# Shaping a minibinder against a bacterial MPN domain

The target is a bacterial MPN domain-containing protein, possibly just one domain of it. The site spans helices, loops and parts of strands, mixing aliphatic and aromatic side chains with charged ones.

Target sequence: MGLTLDTQHQLAIENHAESTYPEECCGLLLGKHRGEVKTLLEVLPTPNNWDSEAADAYATVEGKPQGDYSRQRRFSIAPEVLLRAQKDARDRNLDIIGIYHSHPDHPAVPSEFDRAIAWQQYSYIIVAVEEGKACDFRSWSLDEHHQFQPEETIIIKG

The starting minibinder, 66 residues long: MPFRVTRRELREAIEALPDYELEVEEEGDKAKFYVMADGRPIDLVGIADPDSDEVEVDPLLALLIR

Predicted starting complex, target first:
């Protein structure tokens, strides 16, 4: 079905994306599943941990070199950050329902790298930031063929 | 192109971390791999066929598995 969030969640993500420009920002989406619908309840910003170690690790995932990319074109969430967030979410009866990141000076459309590192269970919010200003906000999810499809998104206005 | 590693690679990576363990539940036609903290599952991180050494794993964990 899709992803439901409110305008404060959208603003938090866009502010993080703008403040991190010209690098990619990233973070976690905490919420709950209700059938086929995910409801975003909390945005958890995380540091972009992309470095040479990440590039080496993800070269294996995508099957090609990643060492020429910087944090302007790539993001990484440290596994320790992910695992701690999962533990804290469990204690609060929340799930990790997705990930967000930004595309500085590129469209809010998943790249082949984004697809290669995607996990079936997550929603993927991408924010396009053109010259420091958030200009597009889209959600994506993988279909059964490991291909991104636009995810229906409901933003509750305040 | 899901991210895949061996069962051994996944276990070694998770159990090298303090305070975390990997548990495998062989249910139905799949093996499910859970990260455990304080004796409780905190997330499902891998799925494999029961007879397979190859585990489909959350790619966010790729940095742990090298």
């Amino acid at each position: 079905m899709g992803l439901t969030l409110d305008t404060q969640h959208q603003l938090a993500i866009e502010n993080h994306a703008e403040s991190t420009y010209p690098e990619e920002c990233c973070g976690l989406l905490l919420g709950k599943h209700r059938g086929e619908v995910k409801t975003l309840l909390e945005v958890l910003p995380t540091p972009n941990n992309w470095d040479s170690e990440a590039a080496d690790a993800y070269a294996t995932v995508e099957g090609k070199p990643q060492g020429d990319y910087s944090r302007q074109r790539r993001f990484s969430i440290a596994p320790e950050v992910l695992l701690r967030a999962q533990k804290d979410a469990r204690d609060r009866n929340l799930d990790i329902i997705g990930i967000y990141h930004s595309h500085p000076d590129h469209p809010a459309v998943p790249s082949e790298f984004d697809r290669a590192i995607a996990w079936q269970q997550y929603s993927y919010i991408i924010v396009a930031v053109e010259e420091g200003k958030a200009c597009d906000f889209r959600s994506w999810s993988l279909d059964e063929h490991h291909q991104f499809q636009p995810e229906e998104t409901i933003i509750i206005k305040g | 192109m899901p991210f895949r590693v061996t069962r051994r690679e996944l276990r070694e990576a998770i159990e090298a971390l303090p305070d975390y363990e990997l548990e495998v539940e062989e249910e139905g036609d799949k093996a499910k791999f859970y990260v455990m903290a304080d004796g409780r599952p905190i997330d499902l991180v891998g799925i494999a066929d029961p007879d397979s050494d190859e585990v489909e794993v959350d790619p966010l964990l790729a940095l742990l598995i090298r």

Every structure and binding outcome here comes from computation rather than measurement.

In the starting model, binder residues 35 to 43 lie along the target helix that carries Leu83, Gln86, Lys87 and Arg90. A binder loop, residues 58 to 66, meets the target around Tyr58, Pro79 and Trp119. Each round makes replacements in the current lead, meaning the best binder design so far, and is judged against it.

## Round 1: p.Leu17Val and p.Pro41Asp

Modeling suggests that with p.Leu17Val and p.Pro41Asp the binder retains its affinity. Val17 rests against target Leu83, which leucine only grazed, and binder residues 41 and 42 gain backbone hydrogen bonds to target Arg90. Meanwhile, binder Val35 and Arg40 lose touch with those same target residues. The changes may cancel out, and neither replacement is kept.

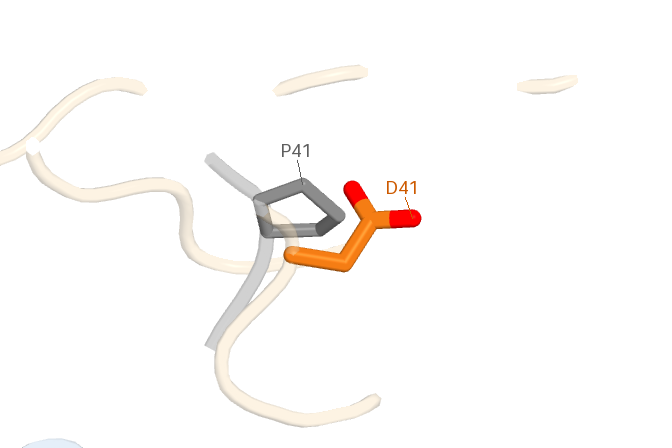
The p.Pro41Asp site, with the old side chain gray and the new one orange; target residues, blue in close-ups, are too distant to appear here. Dashes in these pictures mark polar contacts in a single prediction; the text goes by what most predictions agree on, which may be fewer bonds.

## Round 2: p.Leu61Trp

With p.Leu61Trp, the binder's predicted hold on the target loosens. Binder Leu61 only skims target Pro79, Leu82 and Leu83, which might suggest room to grow. The variant cannot be placed reliably, though, so crowding by the bulky indole is only a guess. Leucine stays.

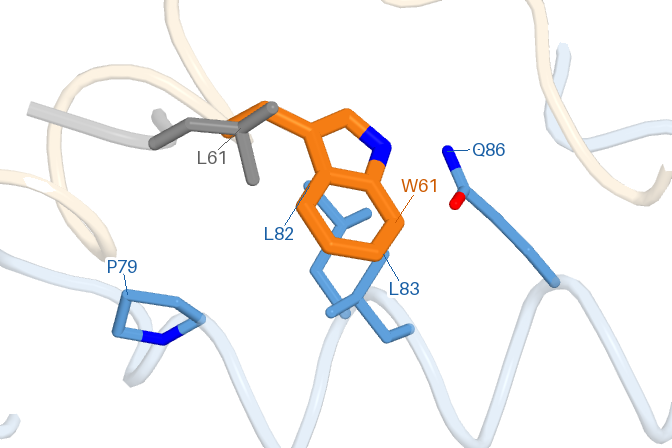
The p.Leu61Trp variant laid onto the earlier pose, beside target Pro79, Leu82, Leu83 and Gln86.

## Round 3: p.Tyr20Arg and p.Asp38Leu

The variant with p.Tyr20Arg and p.Asp38Leu is predicted to perform far worse than the current lead. In the binder's loops, Tyr20 had covered target Leu83 and Asp38 had formed a salt bridge with target Lys87. Arginine is a poor match for leucine, and leucine cannot pair with a charge, but without a trustworthy pose the blame is unassigned. Both are dropped.

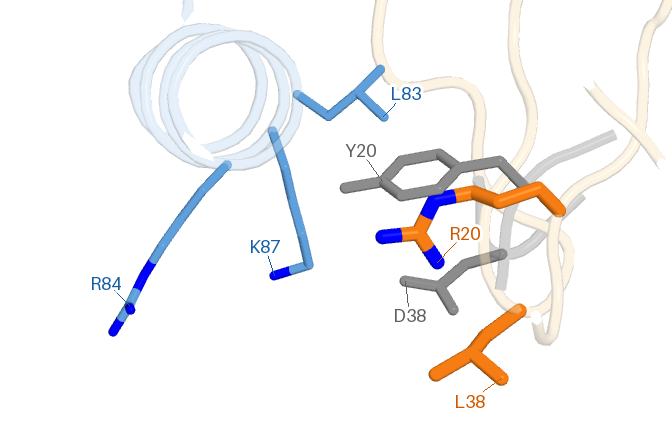
The p.Tyr20Arg and p.Asp38Leu sites with target Leu83, Arg84 and Lys87.

## Round 4: p.Asp58Glu

Benchmarked against the current lead, p.Asp58Glu ranks about equally for predicted binding. The longer side chain still lies against target Trp119, but trades its hydrogen bond to target Tyr122 for simple contact. Along the binder loop, Leu60 and Leu61 gain contacts while Ala62 and Leu63 lose some. It looks like an even exchange, and aspartate stays.

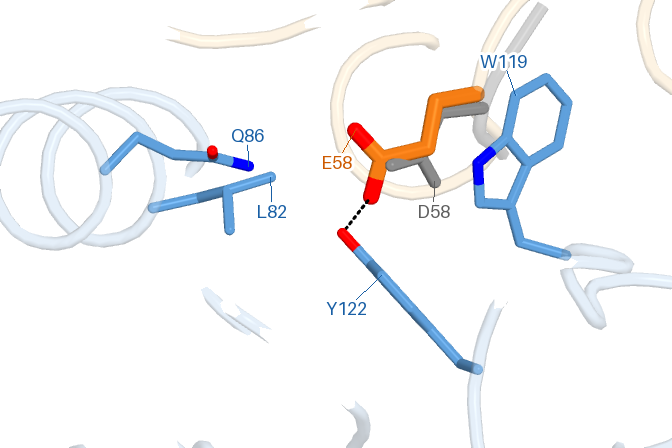
The p.Asp58Glu site with target Leu82, Gln86, Trp119 and Tyr122.

## Round 5: p.Tyr20Lys and p.Leu61Phe

Predicted affinity with p.Tyr20Lys and p.Leu61Phe goes down sharply. A charge replaces the ring beside target Leu83, and a ring replaces the leucine near target Pro79. No dependable structure emerges. Both changes echo earlier setbacks, so either could be responsible, and neither is carried forward.

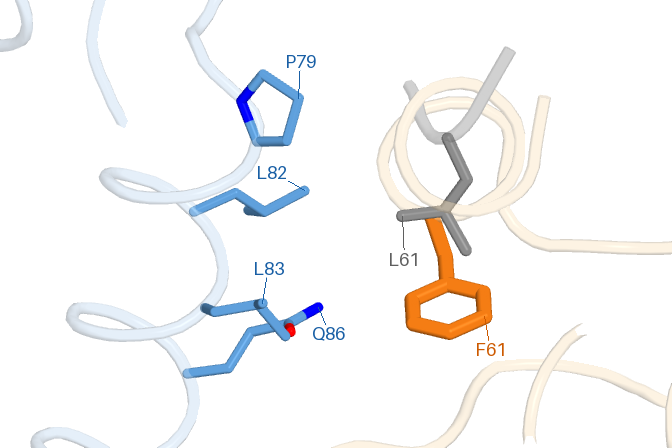
The p.Leu61Phe site with target Pro79, Leu82, Leu83 and Gln86.

## Round 6: p.Tyr20Phe and p.Ile42Glu

With p.Tyr20Phe and p.Ile42Glu, the modeled association seems to deteriorate. Ile42, on the binder's fourth strand, had nestled against target Gln86, Lys87 and Arg90. Their carbon-rich stems may suit a nonpolar partner better than an acid. However, the new pose is uncertain, and the hydroxyl lost from binder position 20 could also matter. The current lead stands.

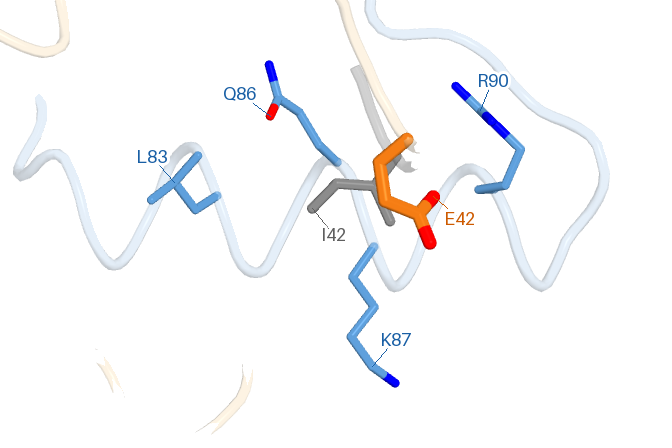
The p.Ile42Glu site with target Leu83, Gln86, Lys87 and Arg90.

## Round 7: p.Ala37Tyr and p.Arg66Asn

Modeling suggests that the binder keeps its affinity after p.Ala37Tyr and p.Arg66Asn. On the third strand, Tyr37 meets target Lys87 as alanine did. At the chain's end, Asn66 leaves target Ala57 and just brushes Thr60. Other losses include the salt bridge from binder Asp38 to target Lys87, which therefore seems dispensable here. Neither replacement is adopted.

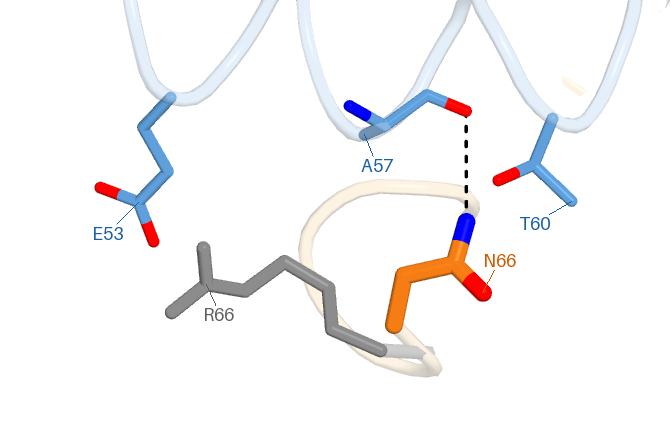
The p.Arg66Asn site with target Glu53, Ala57 and Thr60.

## Round 8: p.Phe3Val and p.Asp38Leu

With p.Phe3Val and p.Asp38Leu, the predicted hold loosens greatly. Binder Phe3 had leaned on target Val61, and a shorter side chain may not reach, though the complex is too uncertain to tell. Leucine at binder position 38 again accompanies a large loss, but has not been tested alone. Both are discarded.

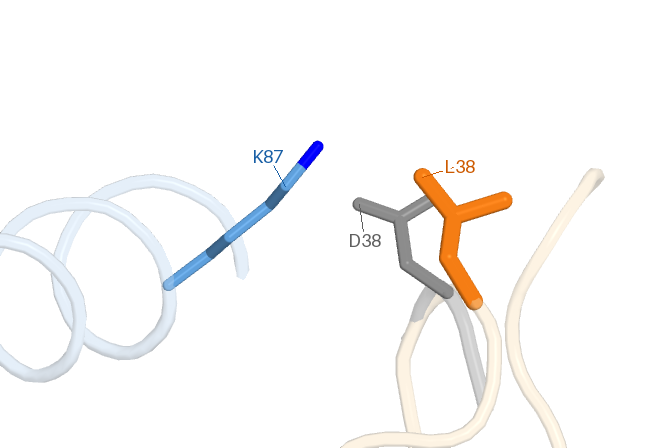
The p.Asp38Leu site with target Lys87.

## Round 9: p.Asp58Asn

The p.Asp58Asn variant is predicted to perform better than the current lead. Like aspartate, Asn58 touches target Trp119 and hydrogen-bonds to Tyr122. A neutral amide may simply be cheaper to tuck among aromatic rings. Binder Arg40 also parts from the like-charged target Arg90, although that happened in round 1 without a net gain. This variant becomes the current lead.

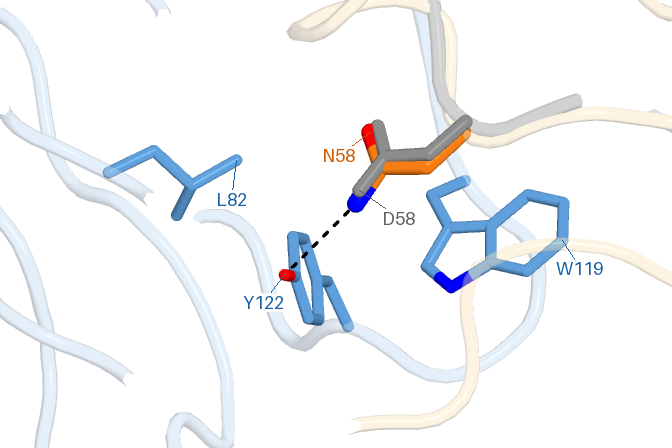
The p.Asp58Asn site with target Leu82, Trp119 and Tyr122.

## Round 10: p.Leu17Arg

Set against the current lead, p.Leu17Arg ranks lower for predicted binding. Binder Leu17 hardly reached target Leu83, whereas arginine forms a salt bridge with target Glu80. Elsewhere, binder Glu56 loses contact with target Trp119. The new charge pair may not repay the cost of shedding water and ordering a long side chain. Leucine remains.

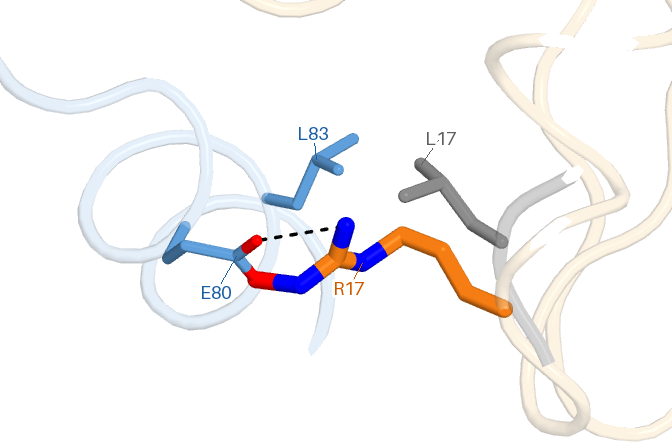
The p.Leu17Arg site with target Glu80 and Leu83.

## Round 11: p.Gly46Leu and p.Pro59Trp

Predicted affinity with p.Gly46Leu and p.Pro59Trp falls steeply. Binder position 46 stays at the fringe of target Trp119. Binder Pro59 had fitted against target Ile117, Ala118 and Trp119, with a backbone hydrogen bond to Tyr58. Tryptophan touches target Tyr58 and Ile117 but loses that bond, and binder Asp43 lets go of target Gln86. Despite new backbone bonds to target Arg90, the fit appears disrupted, and the pair is dropped.

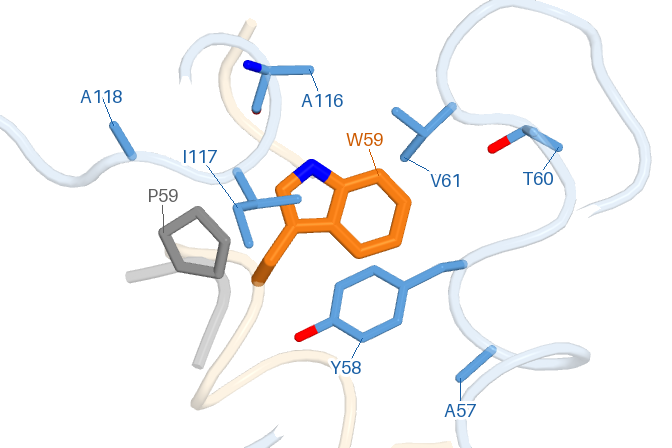
The p.Pro59Trp site with target Tyr58, Val61, Ile117 and Ala118.

## Round 12: p.Leu63Phe

With p.Leu63Phe, the computed association seems to weaken. The ring keeps leucine's contacts with target Ala57 and Pro79, loses Glu53, and adds Ala54 and Tyr58. These contacts do not explain the decline, a reminder that touching more residues guarantees nothing. The current lead is unchanged.

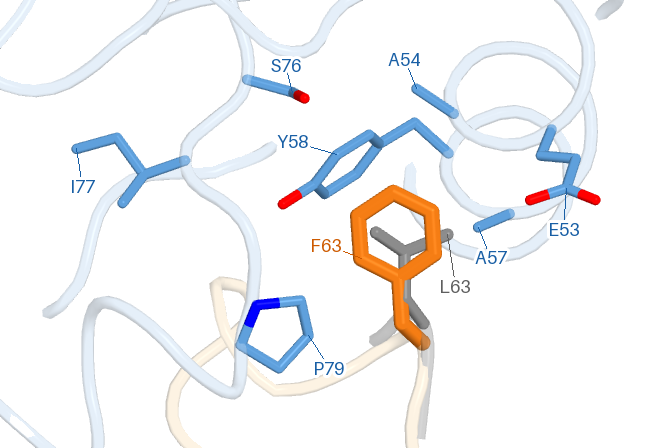
The p.Leu63Phe site with target Glu53, Ala54, Ala57, Tyr58 and Pro79.

## Round 13: p.Asp43Ala and p.Leu60His

Modeling suggests that with p.Asp43Ala and p.Leu60His the binder gains affinity. Ala43 still touches target Gln86 but gives up the hydrogen bond. Where binder Leu60 met target Leu82, His60 settles among Phe75, Ile99, Ile117 and Tyr122, hydrogen-bonding to the target's Tyr124 and Ile117 backbone. A polar ring plausibly suits this greasy pocket and its hydrogen-bond partners, though neither replacement is tested alone. Both enter the current lead.

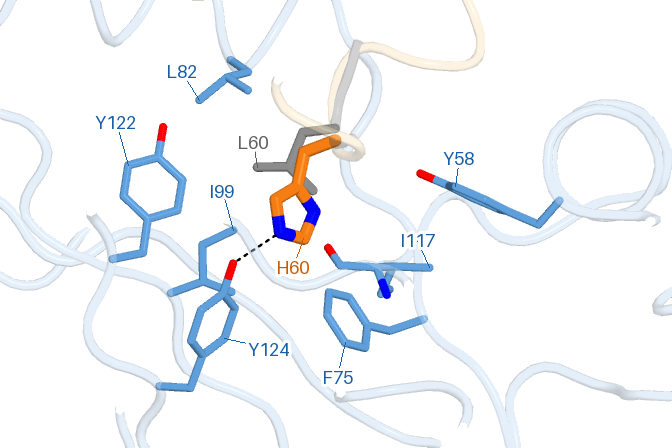
The p.Leu60His site with target Phe75, Leu82, Ile99, Ile117, Tyr122 and Tyr124.

## Round 14: p.Ala43His and p.His60Met

With p.Ala43His and p.His60Met, the modeled hold slackens. Binder His43 restores a hydrogen bond to target Gln86. Binder Met60 lies against target Ile77, Leu82, Ile99 and Tyr122, but lacks histidine's hydrogen bonds. This suggests that polar contacts matter more in the pocket than at position 43. The binder keeps Ala43 and His60.

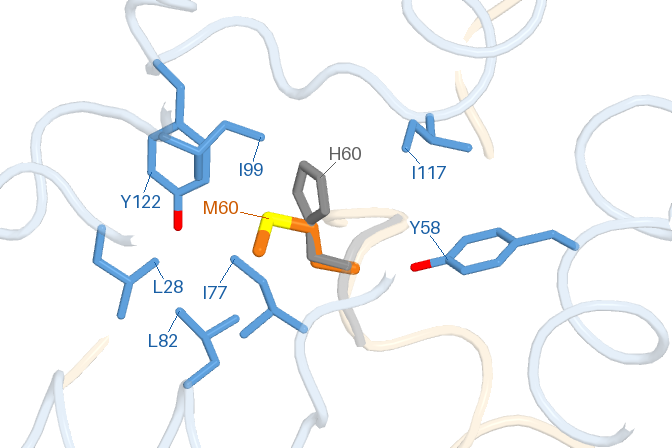
The p.His60Met site with target Ile77, Leu82, Ile99, Ile117 and Tyr122.

## Round 15: p.Pro59Phe

The p.Pro59Phe variant performs far worse than the current lead in the predictions. Phenylalanine reaches target Trp50 but forfeits Ala118, Trp119 and the backbone bond to Tyr58. Its neighbors shift too: binder Asn58 loses its bond to target Tyr122, and binder His60 bonds to the backbone of target Ile77 instead of Ile117. Compact, rigid proline probably keeps this loop in register, and it stays.

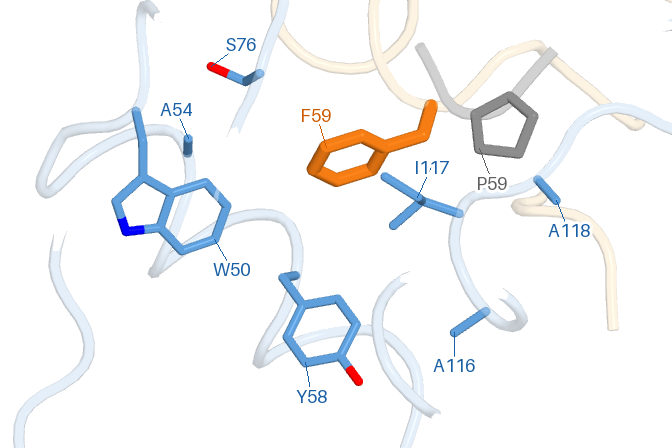
The p.Pro59Phe site with target Trp50, Tyr58, Ile117 and Ala118.

## Round 16: p.Leu63Glu

Compared with the current lead, p.Leu63Glu ranks higher for predicted binding. Glutamate leaves target Glu53, preserves contact with Ala54, Ala57 and Pro79, and adds a hydrogen bond to the Ala54 backbone. Binder Ile42 also gains a backbone bond to target Gln86. These gains apparently outweigh the like charge of nearby target Asp51, and Glu63 joins the current lead.

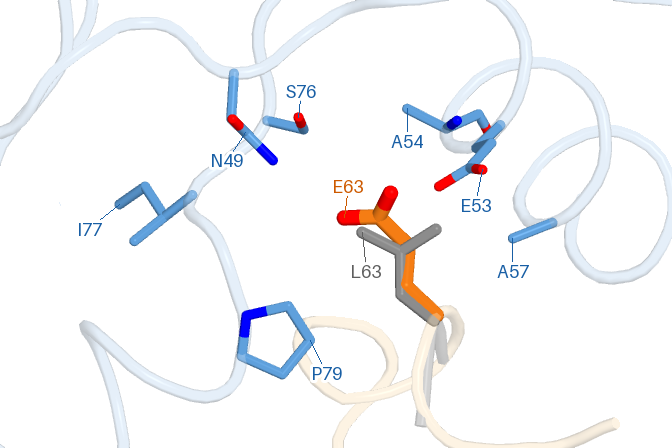
The p.Leu63Glu site with target Glu53, Ala54, Ala57 and Pro79.

## Round 17: p.Met1Arg and p.Asn58Ser

Predicted affinity with p.Met1Arg and p.Asn58Ser drops heavily. Binder residue 1 remains peripheral, now carrying a positive side chain near target Arg115. Ser58 still touches target Trp119 but makes no bond to Tyr122, and binder His60 slips off target Ile117. Serine may be too short to support the loop, though arginine could share the blame. Neither is kept.

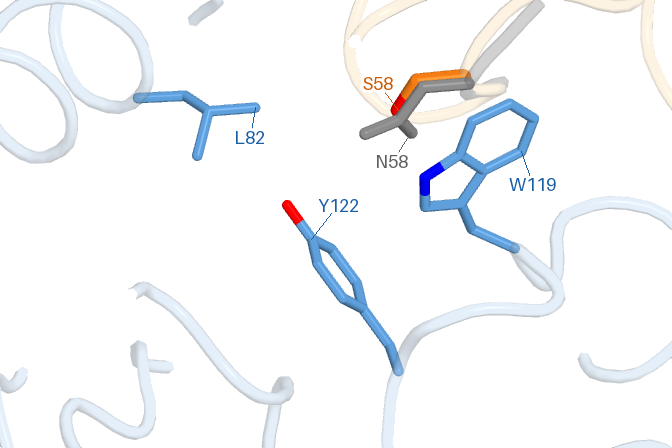
The p.Asn58Ser site with target Leu82, Trp119 and Tyr122.

## Round 18: p.Ala62Glu

With p.Ala62Glu, the predicted association seems to worsen. Glutamate adds target Ala57 to alanine's contact with Tyr58, and binder Glu63 gains a hydrogen bond to target Ser76. However, binder Phe3 comes away from target Val61. That loss, or a charge against a largely nonpolar patch, may be the cost. Alanine stays.

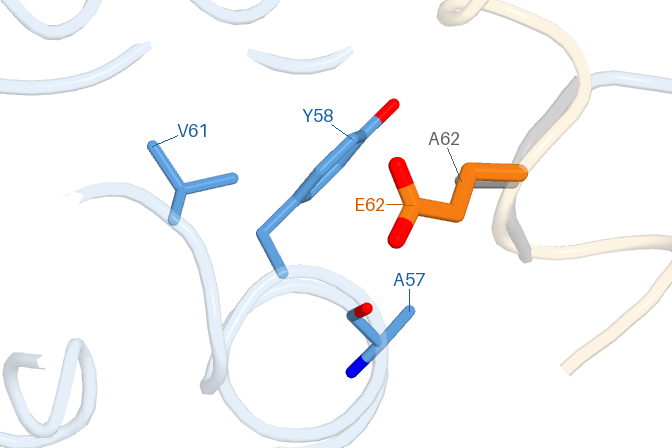
The p.Ala62Glu site with target Ala57, Tyr58 and Val61.

## What this target wants from a binder

The best design is the one from round 16, carrying p.Asp43Ala, p.Asp58Asn, p.Leu60His and p.Leu63Glu. It is predicted to bind far better than the start, and its interface is modeled with confidence.

Final sequence: MPFRVTRRELREAIEALPDYELEVEEEGDKAKFYVMADGRPIALVGIADPDSDEVEVNPHLAELIR

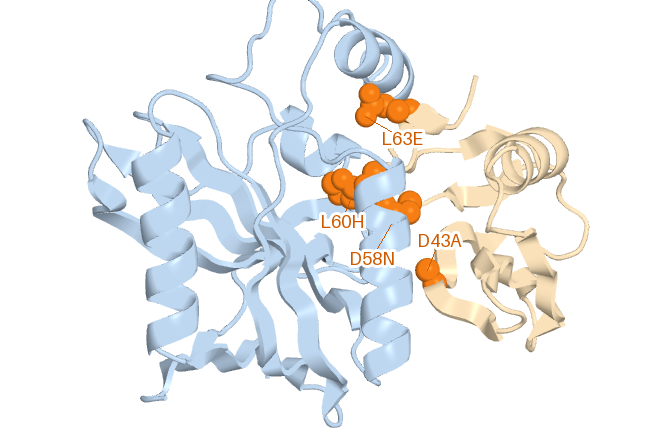
The final complex, with the target pale blue, the binder pale orange and the side chains that differ from the start as orange spheres.

The predictions favor a binder loop that combines a close fit with well-placed hydrogen bonds. That means a neutral amide at 58 for target Trp119 and Tyr122, proline at 59, and glutamate at 63 for the target's Ala54 backbone. Histidine at 60, favored together with alanine at 43, reaches the pocket around target Ile117 and Tyr124.

Around that loop, the favored design keeps its nonpolar contacts: binder Phe3 on target Val61, binder Tyr20 and Val35 on target Leu83, binder Leu61 and Leu64 on target Pro79, and binder Ile42 along target Gln86, Lys87 and Arg90. Binder Asp38 and Arg40 form salt bridges with target Lys87 and Asp91, respectively. The evidence for positions 3, 20, 38 and 42 comes only from paired replacements, and 35, 40 and 64 go untested.

The predictions disfavor large aromatics at binder positions 59, 61 and 63, arginine at 17 and glutamate at 62. They favor judging each new contact alongside what the rest of the interface gives up to make it.